# Fitting a Nanobody to a Tyrosine-Rich Surface of a DUF1684 Protein

One helical tyrosine stands out on the target, a DUF1684 domain-containing protein from *Polaribacter*, because both CDR1 and CDR3 of the starting nanobody rest against it. All structures and binding effects described here are computed, and would need experiments to confirm them.

Target sequence: MVNAKLTKTENAPIFEMATTTDRKPLYKEYGILEFNIKGTNCTLTIYQSQAEAEDEKYKNYLFLPFTDDTSGEDSYGGGRYMDVFTTDEKPNGTIELNFNNTYNPYCAYNEKYSCPLTPRKNHLDIEIKAGVKVFKKH

Starting nanobody: EVQLVESGGGLVQTGDSLRLSCAASGSTFPFPNMAWFRQAPGKQRELVARVILEVPPQYADFAKVRFTISRDTAKQTVYLQMSSLRPEDTAVYYCAVRDDFRAYWGQGTQVTVSS

Co-folded model of the target and the binder:
Amino acid sequence: MVNAKLTKTENAPIFEMATTTDRKPLYKEYGILEFNIKGTNCTLTIYQSQAEAEDEKYKNYLFLPFTDDTSGEDSYGGGRYMDVFTTDEKPNGTIELNFNNTYNPYCAYNEKYSCPLTPRKNHLDIEIKAGVKVFKKH
Amino acid sequence: EVQLVESGGGLVQTGDSLRLSCAASGSTFPFPNMAWFRQAPGKQRELVARVILEVPPQYADFAKVRFTISRDTAKQTVYLQMSSLRPEDTAVYYCAVRDDFRAYWGQGTQVTVSS
Repeated sequence: MVNAKLTKTENAPIFEMATTTDRKPLYKEYGILEFNIKGTNCTLTIYQSQAEAEDEKYKNYLFLPFTDDTSGEDSYGGGRYMDVFTTDEKPNGTIELNFNNTYNPYCAYNEKYSCPLTPRKNHLDIEIKAGVKVFKKH
Repeated sequence: EVQLVESGGGLVQTGDSLRLSCAASGSTFPFPNMAWFRQAPGKQRELVARVILEVPPQYADFAKVRFTISRDTAKQTVYLQMSSLRPEDTAVYYCAVRDDFRAYWGQGTQVTVSS
């Protein structure tokens, strides 16, 4: 687990997130996560789907796509996703990230699925060895 | 509209077993991503188990030995079989599914394990 400082982004514009298909789901930047792994300062932008933000039952669900130095080697080349919840933010403005709970985009397993493309700025210049690895069939 | 209804929670004693169910309606079951999460009082919501497509399930470390996620497409239901329950397993358990467009969550079912 890693403790990250979450700085929420006020008045973020709604944008169309690119996917592996023609689908363009609406997202906005929720905030920026800052954390340190083995002396390396890391930054990830975390996003909120507007379909979920408009529904009281689901508005606490955030989307964290990332790539790291294992992407395309020991892990899927398109990166991995992590689910994060706004209700997990602590009073001191931090949130715990558990990279053991990451998962592959569905299109890593079947290309007919439509997957959000990991934004280029969400690349970590380290190896995240925890979590799901590349799926290989024979 | 997709709706998820969890059931099977309750008050049990240490060492007991429970099977949680999550019935989906208004959906194209199975979902590409189906999971169980739990949240104990004062703790962060945590993954218990996840299955994506036909890939072997992912389990949290505490669940690897004692819990099993499964599904029944004919019944449009996701299960969590819990065995050897302990007081620290006391939590609200949530079913979650995700498709290409969004995630859906159930209301949760309370599991209370007394010593």

Numbering runs sequentially along each chain, without an antibody scheme. The tyrosine is target Y106, which forms an aromatic patch with Y103, Y109 and Y113. The binder's CDR2 also lies on this patch, CDR3 extends to target R23 and E52, and the framework covers target F85. Each mutant is compared with the template, the best design up to that point.

## CDR1 and CDR2 on the tyrosine patch

The first mutant is N33H/F101Y. In the starting binder, N33 lies against target Y106 and F101 against target R23. When the pair is introduced, predicted binding improves, and this mutant becomes the template. H33 keeps the Y106 contact, hydrogen-bonds to it and also reaches target Y103, while binder Y101 stays on R23. Binder R50 gains a hydrogen bond to the backbone of target N101. A polar ring plausibly suits the tyrosines, although the effects of the two mutations cannot be separated.

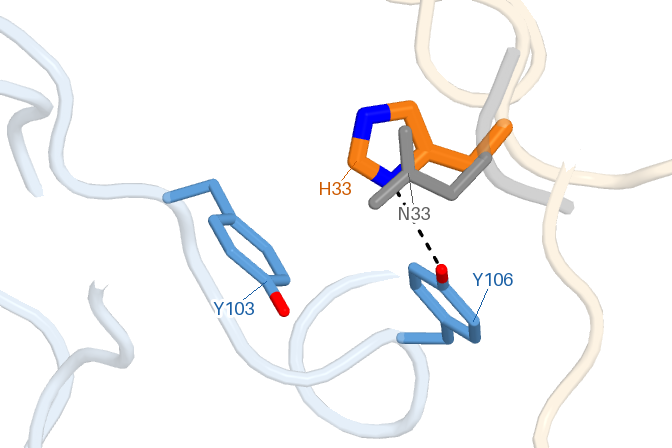
N33H beside target Y103 and Y106, with the old side chain in gray, the new one in orange and target residues in blue. The close-ups each come from a single predicted structure, whose polar contacts are dashed; the text follows the consensus of the predictions, so the two can differ.

R50I/V55F changes CDR2, where R50 bonds to the target N101 backbone and leans on Y103, and V55 touches target Y109 and F135. The binder bearing both mutations is predicted to engage the target far less tightly than the template does. No reliable bound arrangement emerges. Lost polar bonding at position 50 or crowding at 55 could be responsible.

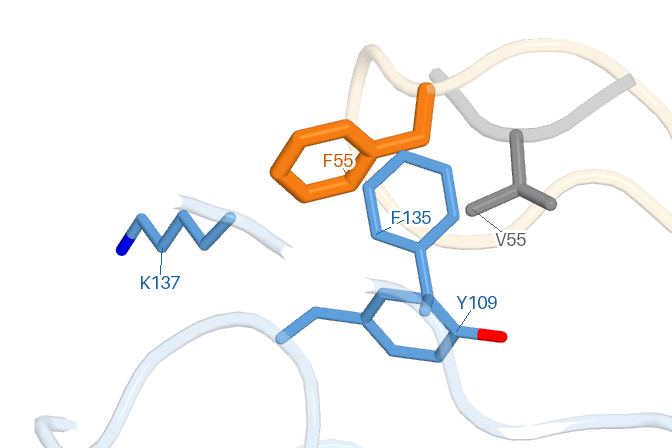
V55F with target Y109, F135 and K137.

P32I replaces a CDR1 proline that sits against target Y106 and Y113. Computed against the template, the outcome is positive for binding, and I32 is carried forward. It touches the same tyrosines, while binder V55 loses target F135 and binder R98 loses target Y61. These contacts do not explain the gain, but isoleucine may fill the space better or relax the loop's backbone.

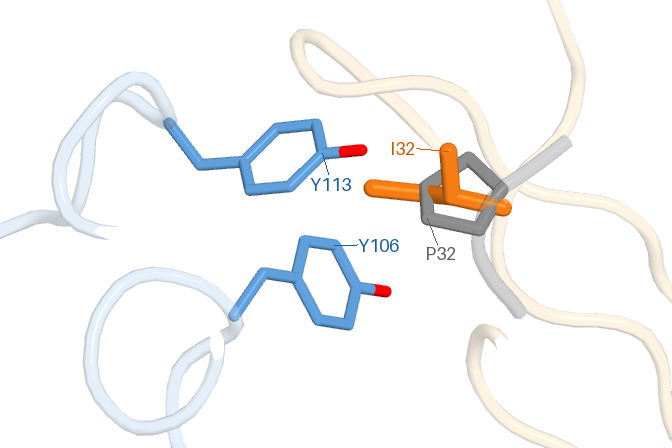
P32I beside target Y106 and Y113.

H33Y/L53F alters the histidine on target Y103 and Y106, together with a CDR2 leucine on target Y109 and Y113. When these mutations enter the template, predicted binding declines sharply. Y33 keeps both tyrosine contacts and hydrogen-bonds to target D83, but no longer to Y106. F53 only grazes Y113, and binder D100 loses its hold on target Y113 and S114. The larger rings may fit poorly, though neither can be blamed alone.

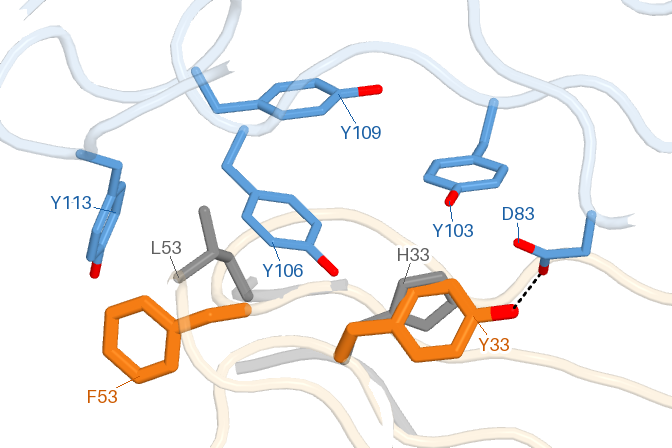
H33Y/L53F among target D83, Y103, Y106, Y109 and Y113.

## Backbone contacts around the patch

A103T enlarges a CDR3 alanine whose backbone hydrogen-bonds to target E52. This mutant is expected to bind less tightly than the template. The backbone bond survives, and binder V55 and R98 even gain packing, so the contacts offer no clear cause. Threonine's branched side chain may suit the local loop shape less well.

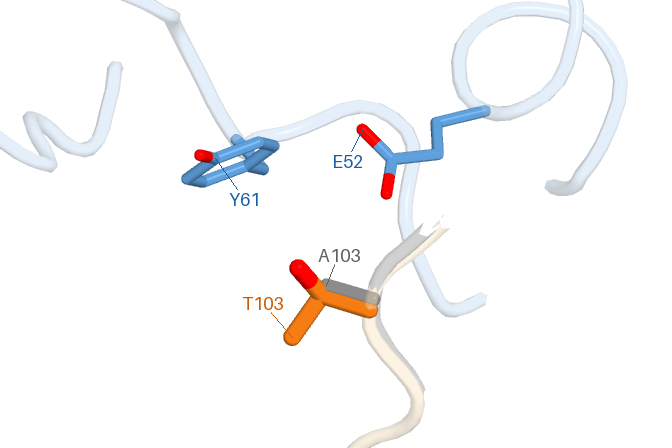
A103T near target E52 and Y61.

R50Y removes an arginine that, in the current template, forms a salt bridge with target D83, bonds to the N101 backbone and rests on Y103. The computed effect on binding is negative. Y50 retains Y103 and bonds to the target T102 backbone, but cannot supply a positive charge. Framework contacts from binder F37 to target F85 and from binder R45 to target D88 also disappear, suggesting that arginine helps seat the whole nanobody.

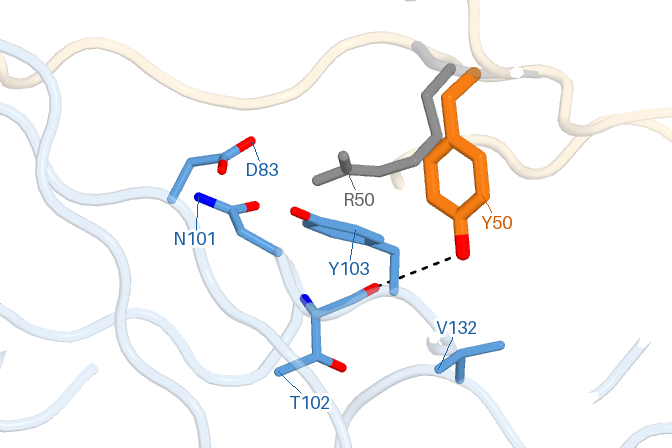
R50Y with target D83, N101, T102 and Y103.

Q58A/Y104V shortens two binder side chains: Q58 in CDR2, which hydrogen-bonds to the backbone of target N100 and T102, and Y104 in CDR3, which lies against target Y58. With both introduced, predicted binding falls steeply, and the complex cannot be modelled with confidence. Alanine lacks the bonding amide and valine lacks the aromatic face, so either loss, or both, may matter.

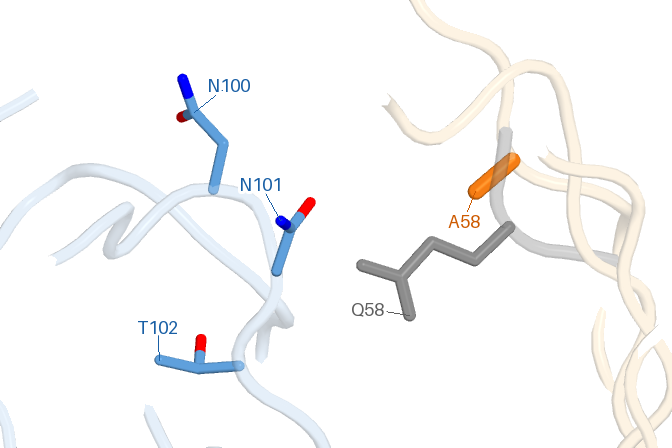
Q58A beside target N100, N101 and T102.

## Around target Y113

I32V trims one carbon from the CDR1 residue touching target Y106 and Y113. The valine mutant is predicted to hold the target less tightly than the template does. V32 still meets both rings, but probably fills the space beside them less completely. Two side chains can have identical neighbors and still differ in fit.

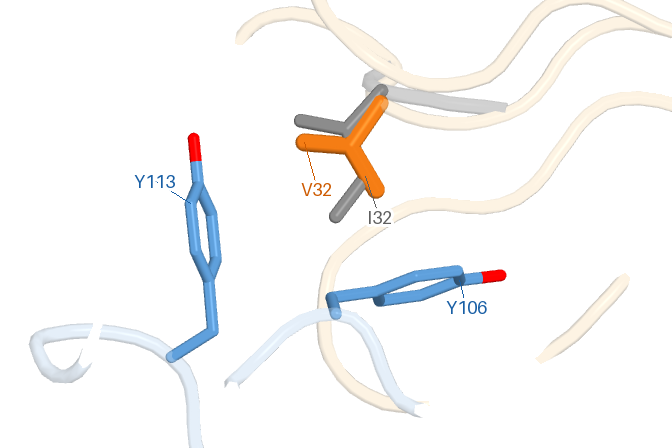
I32V beside target Y106 and Y113.

D100E lengthens an acidic CDR3 residue that contacts target Y113 and S114 and hydrogen-bonds to the S114 backbone. The computed comparison favors the mutant, which becomes the template. E100 keeps Y113 and the backbone bond, although it no longer packs against S114. No new contact accounts for the gain; the extra methylene may let the carboxylate bond with less strain.

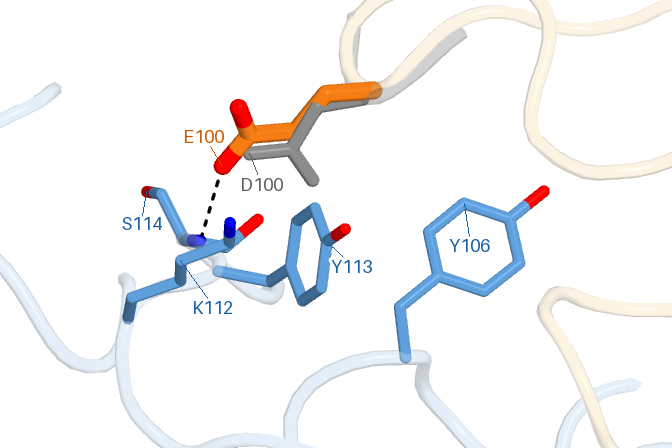
D100E with target Y106, K112, Y113 and S114.

L53I exchanges the binder leucine on target Y109 and Y113 for its isomer. When it is placed in the template, predicted binding declines. I53 touches both tyrosines and is similarly hydrophobic, so shape is the likely difference: branching closer to the backbone may present a poorer surface to the rings.

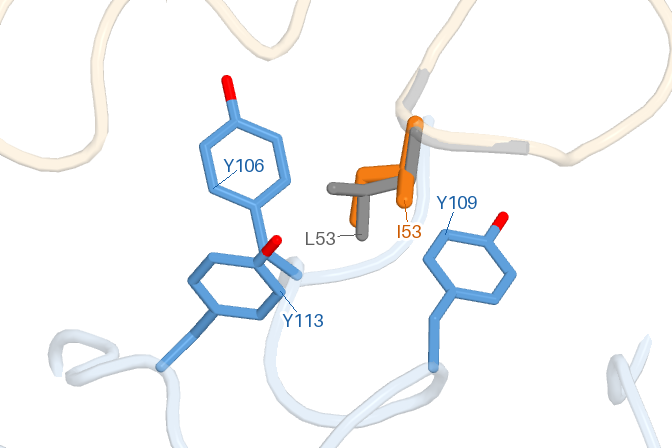
L53I among target Y106, Y109 and Y113.

## CDR3 and CDR2 across the interface

Y101Q replaces the binder ring that lies against target R23. The binder bearing glutamine is modelled as engaging the target less tightly than the template. Q101 makes only glancing contact with R23, and a salt bridge gained between binder R102 and target D55 does not compensate. Both phenylalanine and tyrosine pack here, which suggests that the target arginine favors an aromatic face.

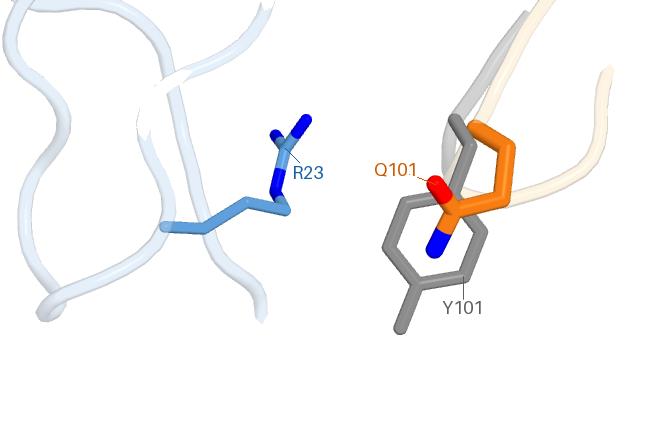
Y101Q beside target R23.

R50S/R102I removes two binder arginines. R50 engages target D83, N101 and Y103, while R102 rests on target A51 and E52. The computed outcome is strongly negative for binding. S50 makes no lasting contact, I102 keeps only E52, and binder I52 and Q58 lose contacts with target Y103 and N100, respectively. A loosened CDR2 would fit the other position 50 mutants, but R102I may contribute too.

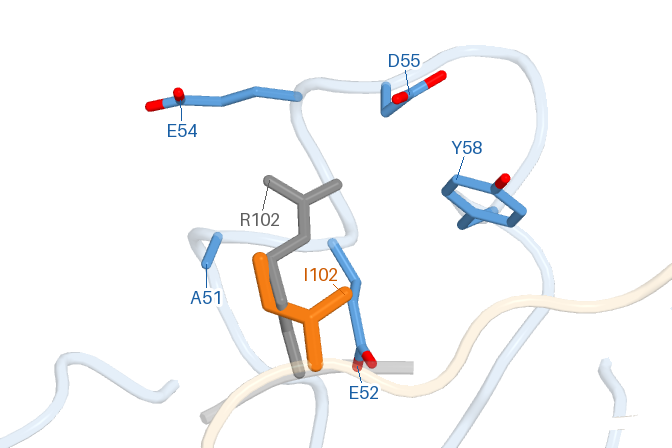
R102I near target A51, E52, D55 and Y58.

L53R/D99G puts a charge in place of the leucine on target Y109 and Y113, and removes a CDR3 side chain that only brushes target Y106. When the pair is introduced, predicted binding drops greatly, leaving no dependable structure to inspect. Arginine may be too long and polar for the leucine's place, or glycine may make CDR3 too flexible.

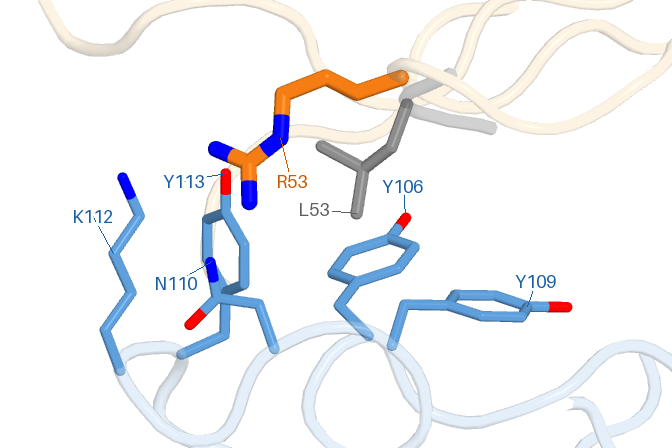
L53R laid onto the earlier design's pose, with target Y106, Y109, K112 and Y113.

## The tyrosine rings and target D83

H33G deletes the CDR1 side chain that contacts target Y103 and hydrogen-bonds to Y106. This mutant is predicted to bind far less tightly than the template. G33 scarcely reaches Y106 and loses Y103 altogether. This single mutation shows that position 33 matters in its own right, probably through the ring's packing and bonding, though glycine may also loosen the loop.

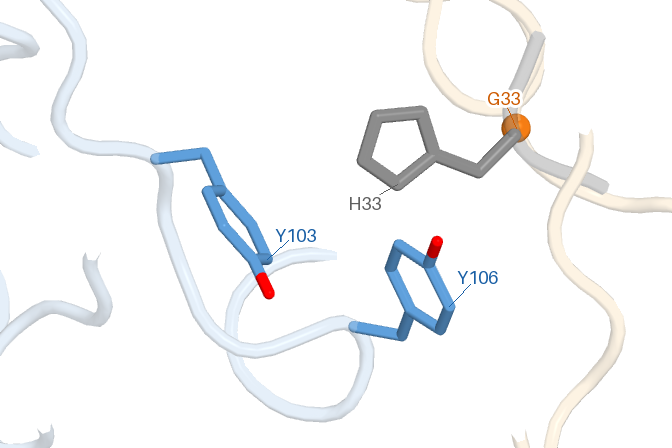
H33G beside target Y103 and Y106.

L53V shortens the binder leucine spanning target Y109 and Y113. Relative to the template, the computed result is unfavorable. V53 loses Y109 and only skims Y113. Taken with L53I, this suggests that the site needs both leucine's reach and its branching pattern.

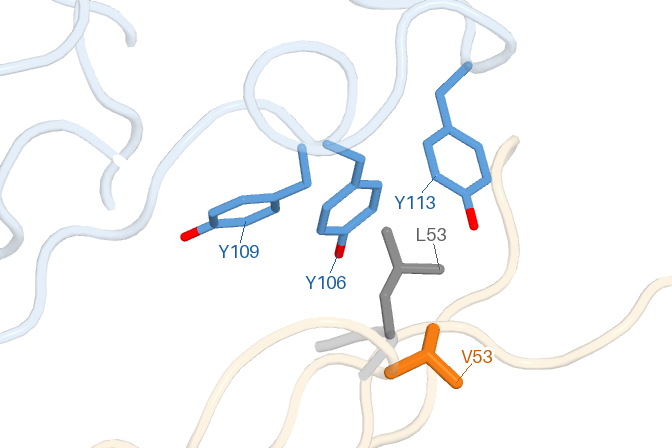
L53V among target Y106, Y109 and Y113.

R98K changes a CDR3 arginine that initially paired with target E52, but in the current template forms a salt bridge with target D83 and a hydrogen bond to target Y103. When lysine is introduced, predicted binding improves, and the mutation is kept. K98 makes the same interactions, so the cause is uncertain. Its compact ammonium group may fit beside those partners more easily than a broad guanidinium group.

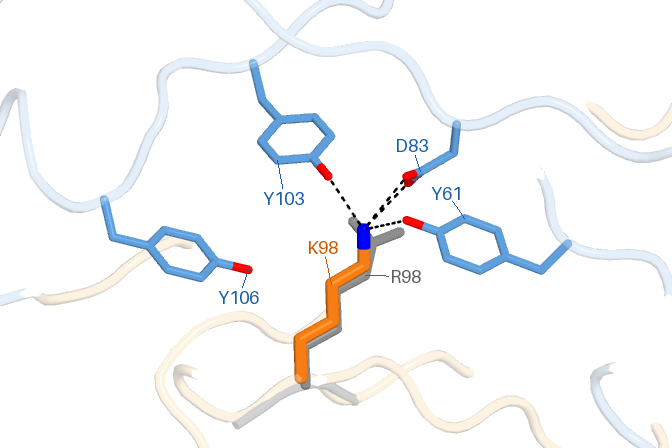
R98K with target Y61, D83, Y103 and Y106.

## The whole interface

The best design carries P32I/N33H/R98K/D100E/F101Y. It is predicted to bind far better than the starting nanobody, and its interface is modelled with confidence.

Final nanobody: EVQLVESGGGLVQTGDSLRLSCAASGSTFPFIHMAWFRQAPGKQRELVARVILEVPPQYADFAKVRFTISRDTAKQTVYLQMSSLRPEDTAVYYCAVKDEYRAYWGQGTQVTVSS

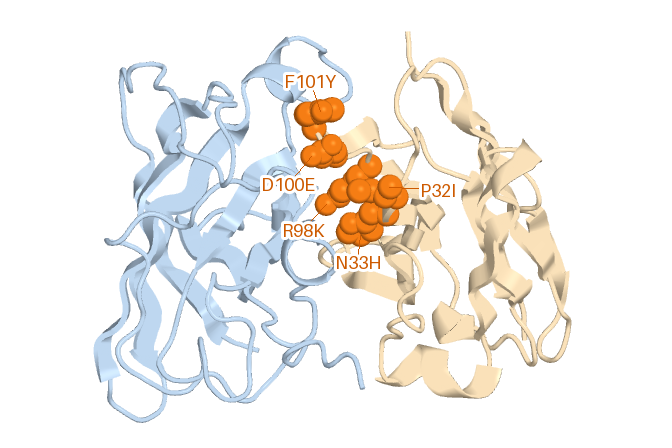
The final complex, with the target in pale blue, the binder in pale orange and side chains that differ from the start as orange spheres.

The predictions favor a binder that fits the target's tyrosines closely: isoleucine at binder position 32, a hydrogen-bonding histidine at 33 and leucine at 53. Around them, they favor polar side chains of suitable reach, with arginine at 50 for the target N101 backbone and Y103, lysine at 98 for target D83, and glutamate at 100 for the target S114 backbone. An aromatic ring at binder position 101 suits target R23, and alanine is preferred to threonine at binder position 103.

Binder Q58 and Y104 are prudent to retain, although they are tested only together. Framework residues F37, R45 and W105 cover target F85, but their preferences are untested. The changes to avoid, according to the predictions, are shrinking the side chains on the tyrosine patch, giving up the arginine at 50 and assuming that a larger or equally hydrophobic residue will fit as well. On this surface, a single carbon or a shifted branch is enough to change predicted binding.